# Design review: an antibody Fv against an inhibitor I9 domain

The target is an inhibitor I9 domain-containing protein from leotiomyceta: MPLYNVTLKQDAPPEELEKAKETAKSQGGTIKHEFSLIKGFTVEYPEDHVGPLQSNDHVHVEEDQEVRTQ

The starting antibody Fv is: VH: QVQLQQSGPRLVRPSQTLSLTCAISGDSISRLTAIWSWIRQSPSRGLEWLGRTYLSLTWKDDYAVSVKSRITVNPDTSRNQFTLQLNSVTPEDTALYYCARVYILKRTGKLLIYYWGQGTLVTVSS VL: QSALTQPASVSGSPGQSITISCTGTSSDGGDIDYVSWYQQHPDKAPKVLLYEDSERPSGVSSRFSGSKSGNTASLTISGLQAEDQADYHCSSYDSNKRAVFGGGTKLTVL

Predicted complex (target, then binder):
Amino acid sequence: MPLYNVTLKQDAPPEELEKAKETAKSQGGTIKHEFSLIKGFTVEYPEDHVGPLQSNDHVHVEEDQEVRTQ
Amino acid sequence: QVQLQQSGPRLVRPSQTLSLTCAISGDSISRLTAIWSWIRQSPSRGLEWLGRTYLSLTWKDDYAVSVKSRITVNPDTSRNQFTLQLNSVTPEDTALYYCARVYILKRTGKLLIYYWGQGTLVTVSS
Amino acid sequence: QSALTQPASVSGSPGQSITISCTGTSSDGGDIDYVSWYQQHPDKAPKVLLYEDSERPSGVSSRFSGSKSGNTASLTISGLQAEDQADYHCSSYDSNKRAVFGGGTKLTVL
Repeated sequence: MPLYNVTLKQDAPPEELEKAKETAKSQGGTIKHEFSLIKGFTVEYPEDHVGPLQSNDHVHVEEDQEVRTQ
Repeated sequence: QVQLQQSGPRLVRPSQTLSLTCAISGDSISRLTAIWSWIRQSPSRGLEWLGRTYLSLTWKDDYAVSVKSRITVNPDTSRNQFTLQLNSVTPEDTALYYCARVYILKRTGKLLIYYWGQGTLVTVSS
Repeated sequence: QSALTQPASVSGSPGQSITISCTGTSSDGGDIDYVSWYQQHPDKAPKVLLYEDSERPSGVSSRFSGSKSGNTASLTISGLQAEDQADYHCSSYDSNKRAVFGGGTKLTVL
């Protein structure tokens, strides 16, 4: 199940994060967690999903990174 | 791979300002999921979190109560680095200083101090 | 501020299992947050050993395991090896999301 981190860009209106959550849900994503210090959330998509939410002028989307030993 | 390279003087006189720099490679200081912190270590106090800076709409900072009146952590986006300034130092500020990148964990949204700089031993002595 | 208490030292022989405790004392009376464990060899920076109480980073041996019950987290090292001789630190976050560390435990492998 691919996981993605979605974060609100500097200067983006706060409501754009909520819009991004709704877009992710409409694409079949499930909101797994919302961050406390920064404006963002983690979303999980089914393995056979067609196109996750993409970065735009308001939000940055990146695939979540695995924690590895240094 | 992210690397944190520290620099700064190793000897500071009492009452002066301790200044250290942490240069970041392999990542941007402006990454929206990153938190940049300073931690120090001494035999008498162990590991001690000092403060952080991070970008959340604007640059935010947060400092340990024990040093709040004397500390500043500044981002420098043009040089992709962040700094520690600790004013009015005393010999009790002698420690090994680390910068760190804090990771936001996917499962819980919790924080993890993940990448550590190499450490800078700062001695405060006359 | 919250405090995390670790034993100052623990020892064991090669092949044995040892456990290092990390007990929180919170002024608000609640359970401590998720605990991370760091391994620190002499003259080296700490490295993440465990996070979220029991999760191992990719590449960390399954000989290292963690658990938490109430306000006590535990790090267990099985099949003790000479290279496990190091300092071990537990860490958590207080209610203001500021990191708190235990005093550290020196593990000696005989």

The site spans target strands bearing Asn5, Thr7, Thr42, His60 and Glu62, a loop bearing Leu37 and Ile38, and the tail from Asp64 to Gln70. All structures and outcomes here are computed predictions, with no assay behind them.

HC and LC mark the antibody's heavy and light chains, each numbered sequentially; residues without a chain label are the target's. Each design is compared with the template, the best design so far. The first template has no reliably modelled position on the target.

## The heavy-chain loops and their light-chain neighbors

The HC L105N variant probably binds less strongly, according to the prediction. The swap puts a polar amide in place of a hydrophobic CDR-H3 side chain, but neither version docks clearly enough to explain the loss.

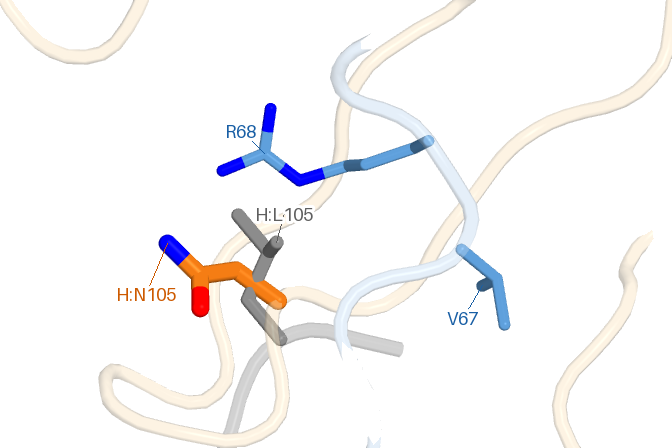
HC L105N is shown with the old side chain gray, the new one orange, and target Val67 and Arg68 blue. The close-ups each come from a single predicted structure, whose polar contacts are dashed; the text follows the consensus of the predictions, so the two can differ.

Scoring HC L32I suggests poorer predicted binding. This CDR-H1 swap stays hydrophobic while moving the branch closer to the backbone. Placement remains uncertain, so no contact can be blamed.

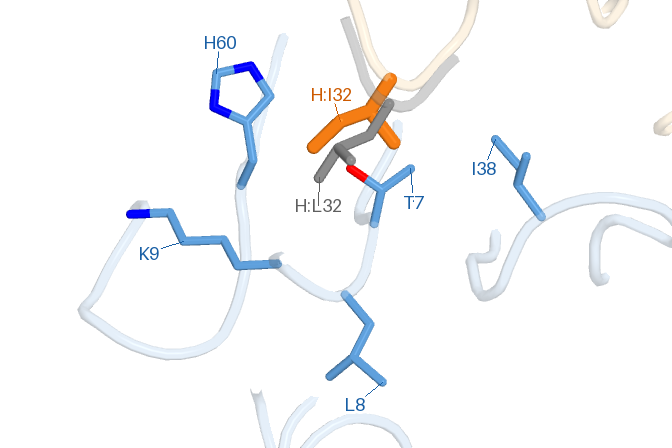
HC L32I is shown with target Thr7, Leu8, Lys9, Ile38 and His60.

The LC S58N+K97I pair is predicted to be roughly neutral for affinity, and the template stays. The design does acquire a defined pose. In CDR-L2, LC Asn58 hydrogen-bonds to Glu66, lies against Glu66 and Arg68, and pairs its backbone with those of Val67 and Thr69. In CDR-L3, LC Ile97 meets Leu37. A clearer pose alone evidently need not improve a design.

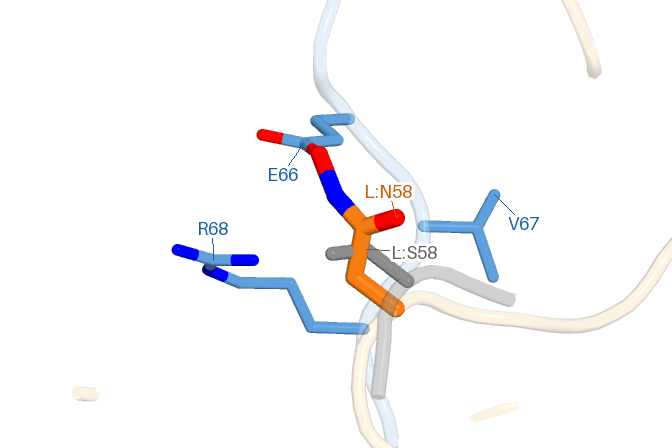
LC S58N is shown with target Glu66, Val67 and Arg68.

The HC Y54R + LC Y51W variant is expected to bind less strongly. It trades a CDR-H2 ring for a positive charge and enlarges a framework ring. There is no dependable pose, and the two effects cannot be separated.

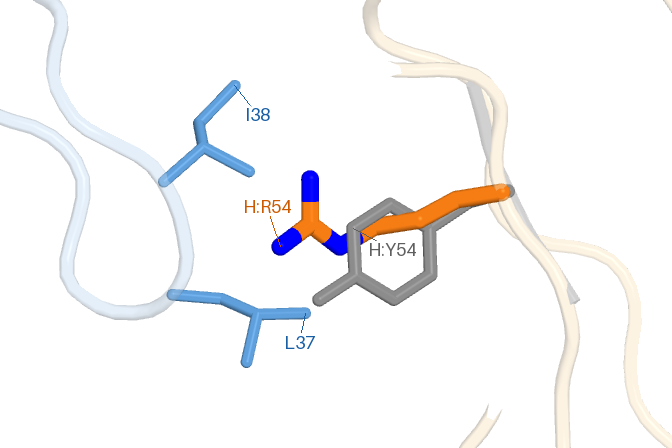
HC Y54R is shown with target Leu37 and Ile38, the old binder laid onto the new pose.

Scoring HC Y54R+R107Y, in CDR-H2 and CDR-H3, suggests poorer predicted binding, again with no settled pose. Both designs containing HC Y54R lose ground, which casts suspicion on that swap, although it is never tested alone.

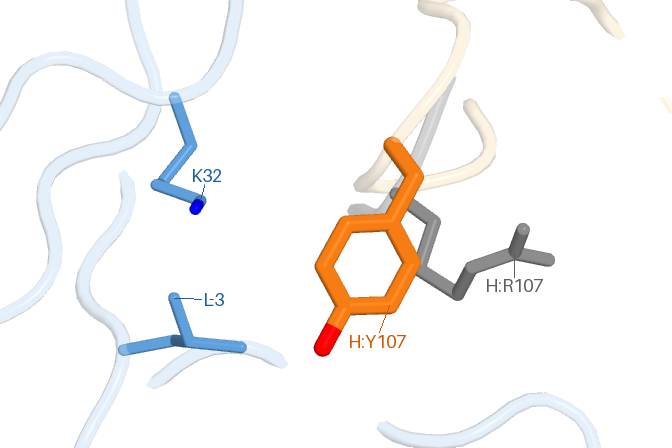
HC R107Y is shown with target Leu3 and Lys32.

The HC S56D swap reduces predicted affinity. It replaces a small neutral CDR-H2 side chain with a charged one, and no trustworthy contacts are available to explain the result.

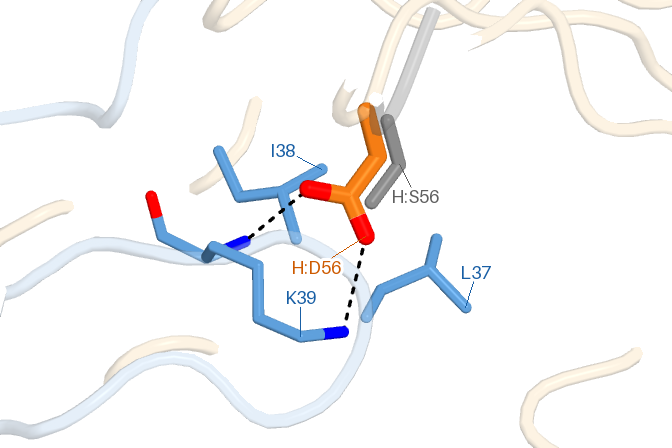
HC S56D is shown with target Leu37, Ile38 and Lys39.

The HC Y103F variant is predicted to bind about as strongly and is not kept. This CDR-H3 hydroxyl seems dispensable, though the docking is still unresolved.

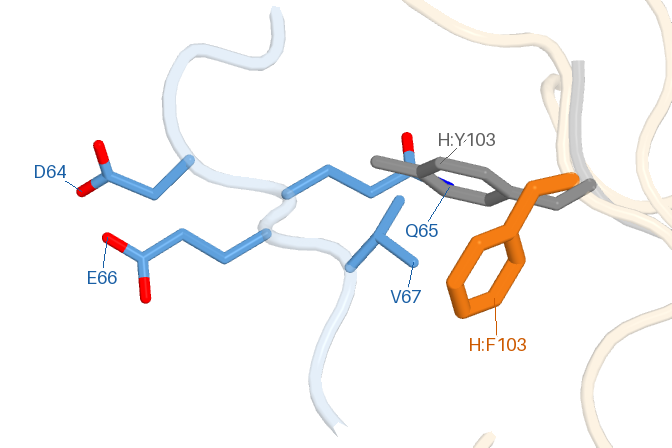
HC Y103F is shown with target Asp64, Gln65, Glu66 and Val67.

Scoring LC K97A suggests essentially unchanged predicted binding. The complex takes a defined pose, in which the short LC Ala97 only grazes Leu37. Neither design that removes this lysine gains ground, and the starting sequence remains the template.

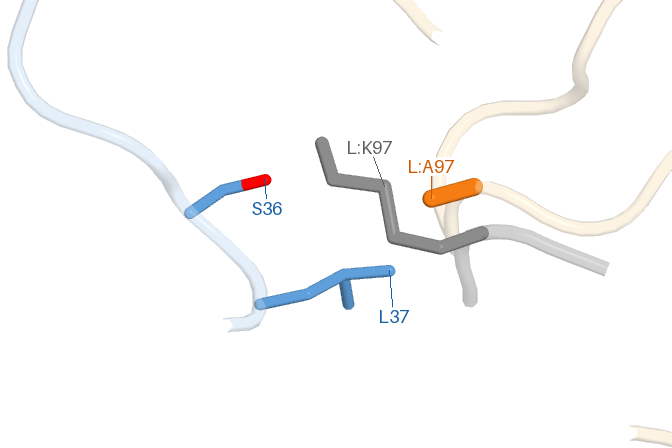
LC K97A is shown with target Ser36 and Leu37.

## CDR-H3 at the target's strands

The HC K106P swap enhances predicted affinity, and this design becomes the template. Where the lysine version has no clear placement, HC Pro106 rests against Asn5 and Asp64, and its backbone hydrogen-bonds to Thr42. Proline restricts backbone motion, so it may hold CDR-H3 in a shape that fits the strands. Losing a long, charged side chain could also contribute.

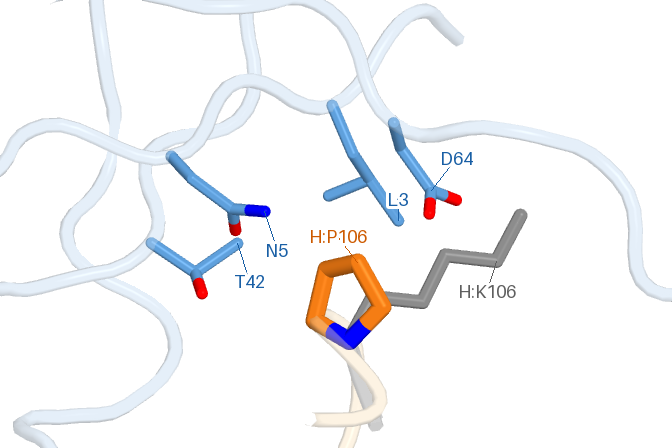
HC K106P is shown with target Leu3, Asn5, Thr42 and Asp64.

## CDR-H2 at the Leu37 loop

The HC S56H variant is expected to bind far less strongly. In the template, HC Ser56 hydrogen-bonds to the Leu37 backbone and sits against Ile38. With histidine, the complex no longer has a reliable pose, perhaps because the ring cannot fit so near the loop. Together with the aspartate result, this points to a need for a small, neutral side chain.

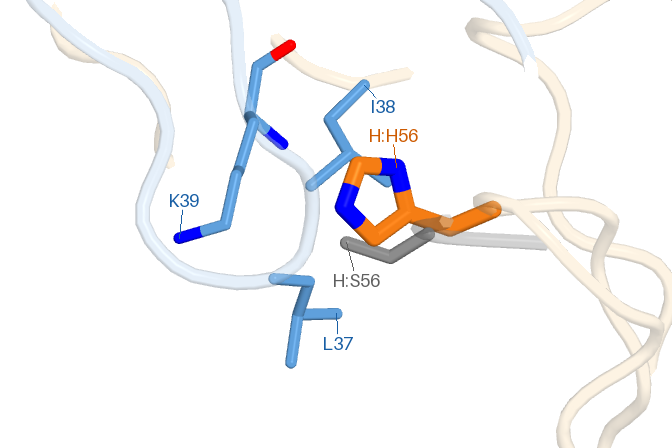
HC S56H is shown with target Leu37, Ile38 and Lys39.

Scoring HC R52M suggests little change in predicted binding, so the arginine stays. HC Arg52 lies against Leu37, which methionine hardly reaches. Elsewhere, the HC Leu57 backbone gains a hydrogen bond to Gln10, while HC Leu32 loses contact with Lys9. These shifts may offset one another.

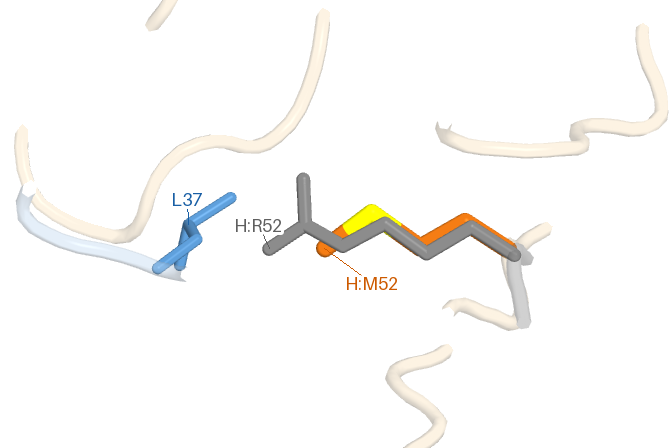
HC R52M is shown with target Leu37.

## The base of CDR-H3 at the target's tail

The HC Y114L swap enhances computed affinity and joins the template. HC Tyr114 contacts Val67 and Arg68 and hydrogen-bonds to the Arg68 backbone, whereas leucine keeps only the Val67 contact. However, the backbone of framework HC Trp116 now bonds to Gln70, and LC Pro57 and LC Val60 both meet Thr69. The smaller hydrophobic side chain may let the tail settle across both chains, repaying the local loss.

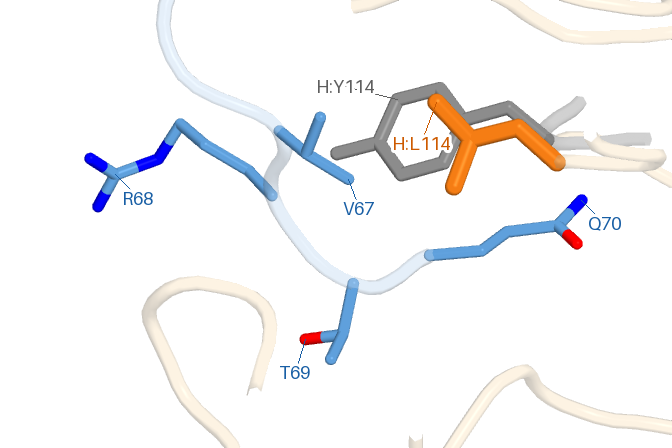
HC Y114L is shown with target Val67, Arg68, Thr69 and Gln70.

## CDR-H1 at the strands and the light chain at the tail

The HC L32P variant is predicted to bind more strongly and becomes the template. Proline keeps leucine's contact with Thr7 and adds His60. In CDR-H2, HC Leu57 gains a backbone-to-backbone hydrogen bond with Asp11 and contact with Ala12, while HC Leu111 in CDR-H3 leaves Leu37. Isoleucine here fares worse, albeit on an earlier template, so loop shape seems a likelier cause than hydrophobicity.

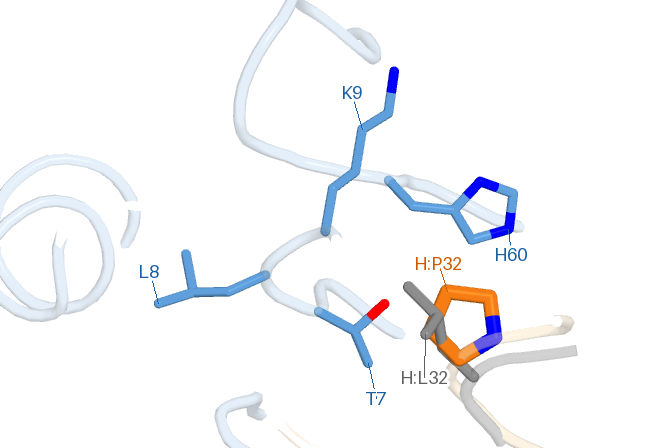
HC L32P is shown with target Thr7, Leu8, Lys9 and His60.

Scoring LC Y51N suggests poorer predicted binding, and the swap is dropped. The framework ring of LC Tyr51 lies against Val67, whereas asparagine makes no lasting target contact. The LC Ser58 backbone gains a bond to Thr69 and HC Thr33 reaches Asn5, but HC Thr33 loses its bond to Glu62, HC Pro32 leaves His60, and HC Leu55 leaves Gln10. The ring may therefore help orient the whole Fv as well as cover a hydrophobic side chain.

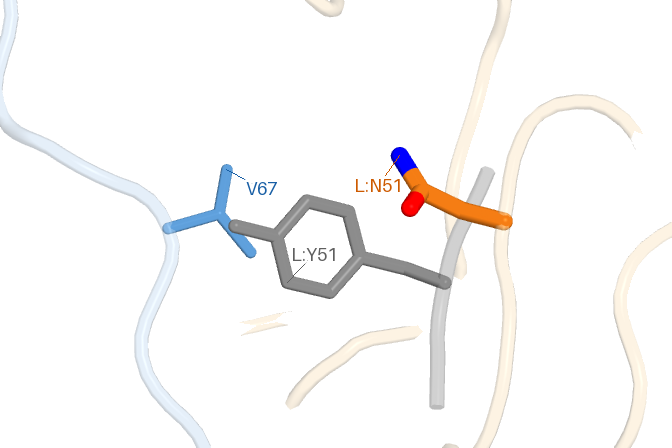
LC Y51N is shown with target Val67.

The HC R31N swap enhances predicted affinity and is carried forward. It gives up a salt bridge to Glu62 for an asparagine that only brushes His60 and Glu62. Its neighbors gain, with HC Pro32 reaching Leu8 and Lys9 and HC Thr33 meeting Thr7, although HC Ser56 loses Ile38 and HC Tyr115 loses Gln70. Closer seating of CDR-H1 plausibly outweighs a salt bridge made by a long, flexible side chain.

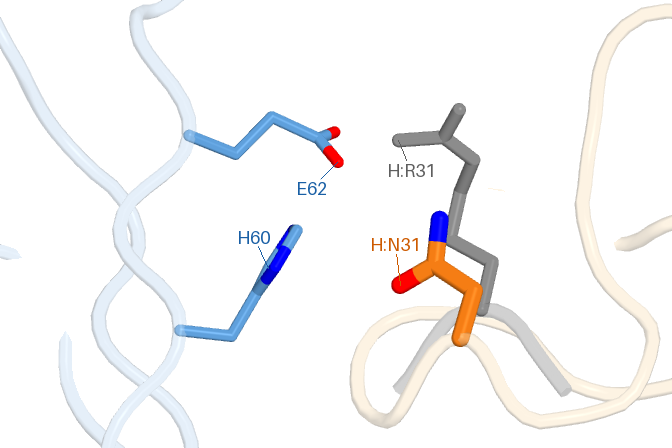
HC R31N is shown with target His60 and Glu62.

The LC P57Y+S58V variant is expected to bind far less strongly, so the template stands. In CDR-L2, LC Pro57 lies along Val67, Arg68 and Thr69, while tyrosine retains only Val67. LC Ser58 hydrogen-bonds to Glu66 and Arg68 and pairs its backbone with those of Val67 and Thr69, while valine merely skims Arg68. A new bond from HC Tyr103 to Asp64 does not compensate. Losing the pairing with the tail is a likely cause, though neither swap can be singled out.

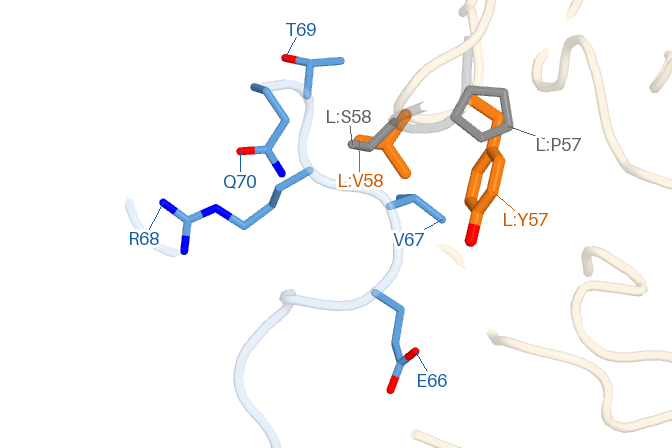
LC P57Y+S58V is shown with target Glu66, Val67, Arg68, Thr69 and Gln70.

Scoring HC T33Q+Y103T suggests better predicted binding, and both swaps are kept. HC Thr33 touches Thr7 and hydrogen-bonds to Glu62. The longer glutamine lies across Asn5, Thr7, His60 and Glu62, bonding to Thr7 and to the backbones of Asn5 and His60. Its amide can both donate and accept hydrogen bonds, which suits bridging two strands. In CDR-H3, HC Thr103 gives up the tyrosine's contact with Val67 and finds no stable replacement. The contacts point toward glutamine, but no design isolates its contribution.

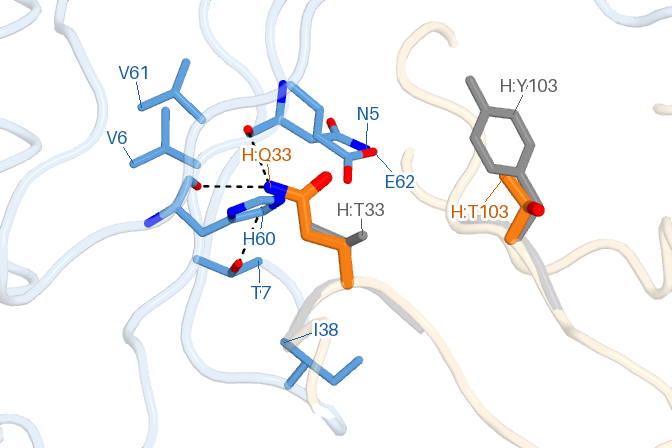
HC T33Q+Y103T is shown with target residues including Asn5, Thr7, Ile38, His60 and Glu62.

## The whole interface

The best design carries HC R31N+L32P+T33Q+Y103T+K106P+Y114L with an unchanged light chain. Its interface is confidently modelled, and its predicted binding is far better than that of the start.

Its sequence is: VH: QVQLQQSGPRLVRPSQTLSLTCAISGDSISNPQAIWSWIRQSPSRGLEWLGRTYLSLTWKDDYAVSVKSRITVNPDTSRNQFTLQLNSVTPEDTALYYCARVTILPRTGKLLILYWGQGTLVTVSS VL: QSALTQPASVSGSPGQSITISCTGTSSDGGDIDYVSWYQQHPDKAPKVLLYEDSERPSGVSSRFSGSKSGNTASLTISGLQAEDQADYHCSSYDSNKRAVFGGGTKLTVL

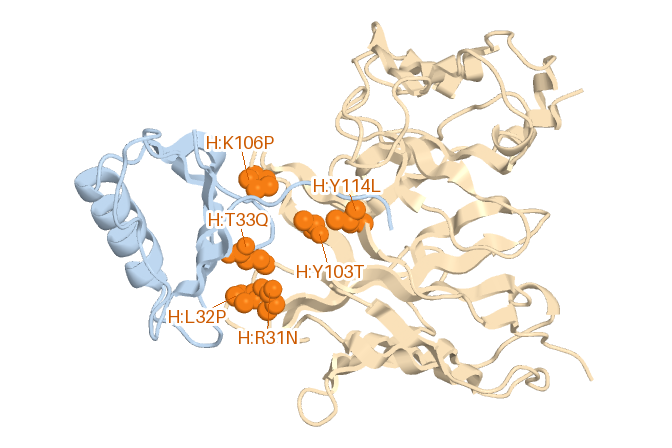
The final complex is shown with the target pale blue, the binder pale orange, and side chains that differ from the start as orange spheres.

At the strands, the predictions favor compact, rigid residues alongside polar ones. HC Pro32 covers Thr7, Leu8 and His60, and HC Pro106 covers Leu3, Asn5 and Asp64. HC Gln33 bridges the strand backbones, and HC Asn31 now hydrogen-bonds to Glu62. The CDR-H3 backbone adds bonds to Asn5, His33 and Thr42.

Around Leu37 and Ile38, they favor hydrophobic cover from HC Ile35, HC Tyr54 and HC Ile104, with the small HC Ser56 bonding to the loop's backbone. At the tail, they favor HC Leu114, LC Tyr51 and LC Pro57 around Val67, with LC Ser58 pairing backbone to backbone.

The predictions argue against bulk or negative charge at HC 56, a short polar residue at LC 51, and replacing LC Pro57 and LC Ser58 together with larger hydrophobic residues. Asparagine at HC 105 and arginine at HC 54 also look unfavorable, on thinner evidence. Across this site, the favored designs can give up an individual salt bridge or hydrogen bond when the surrounding loops appear to fit better.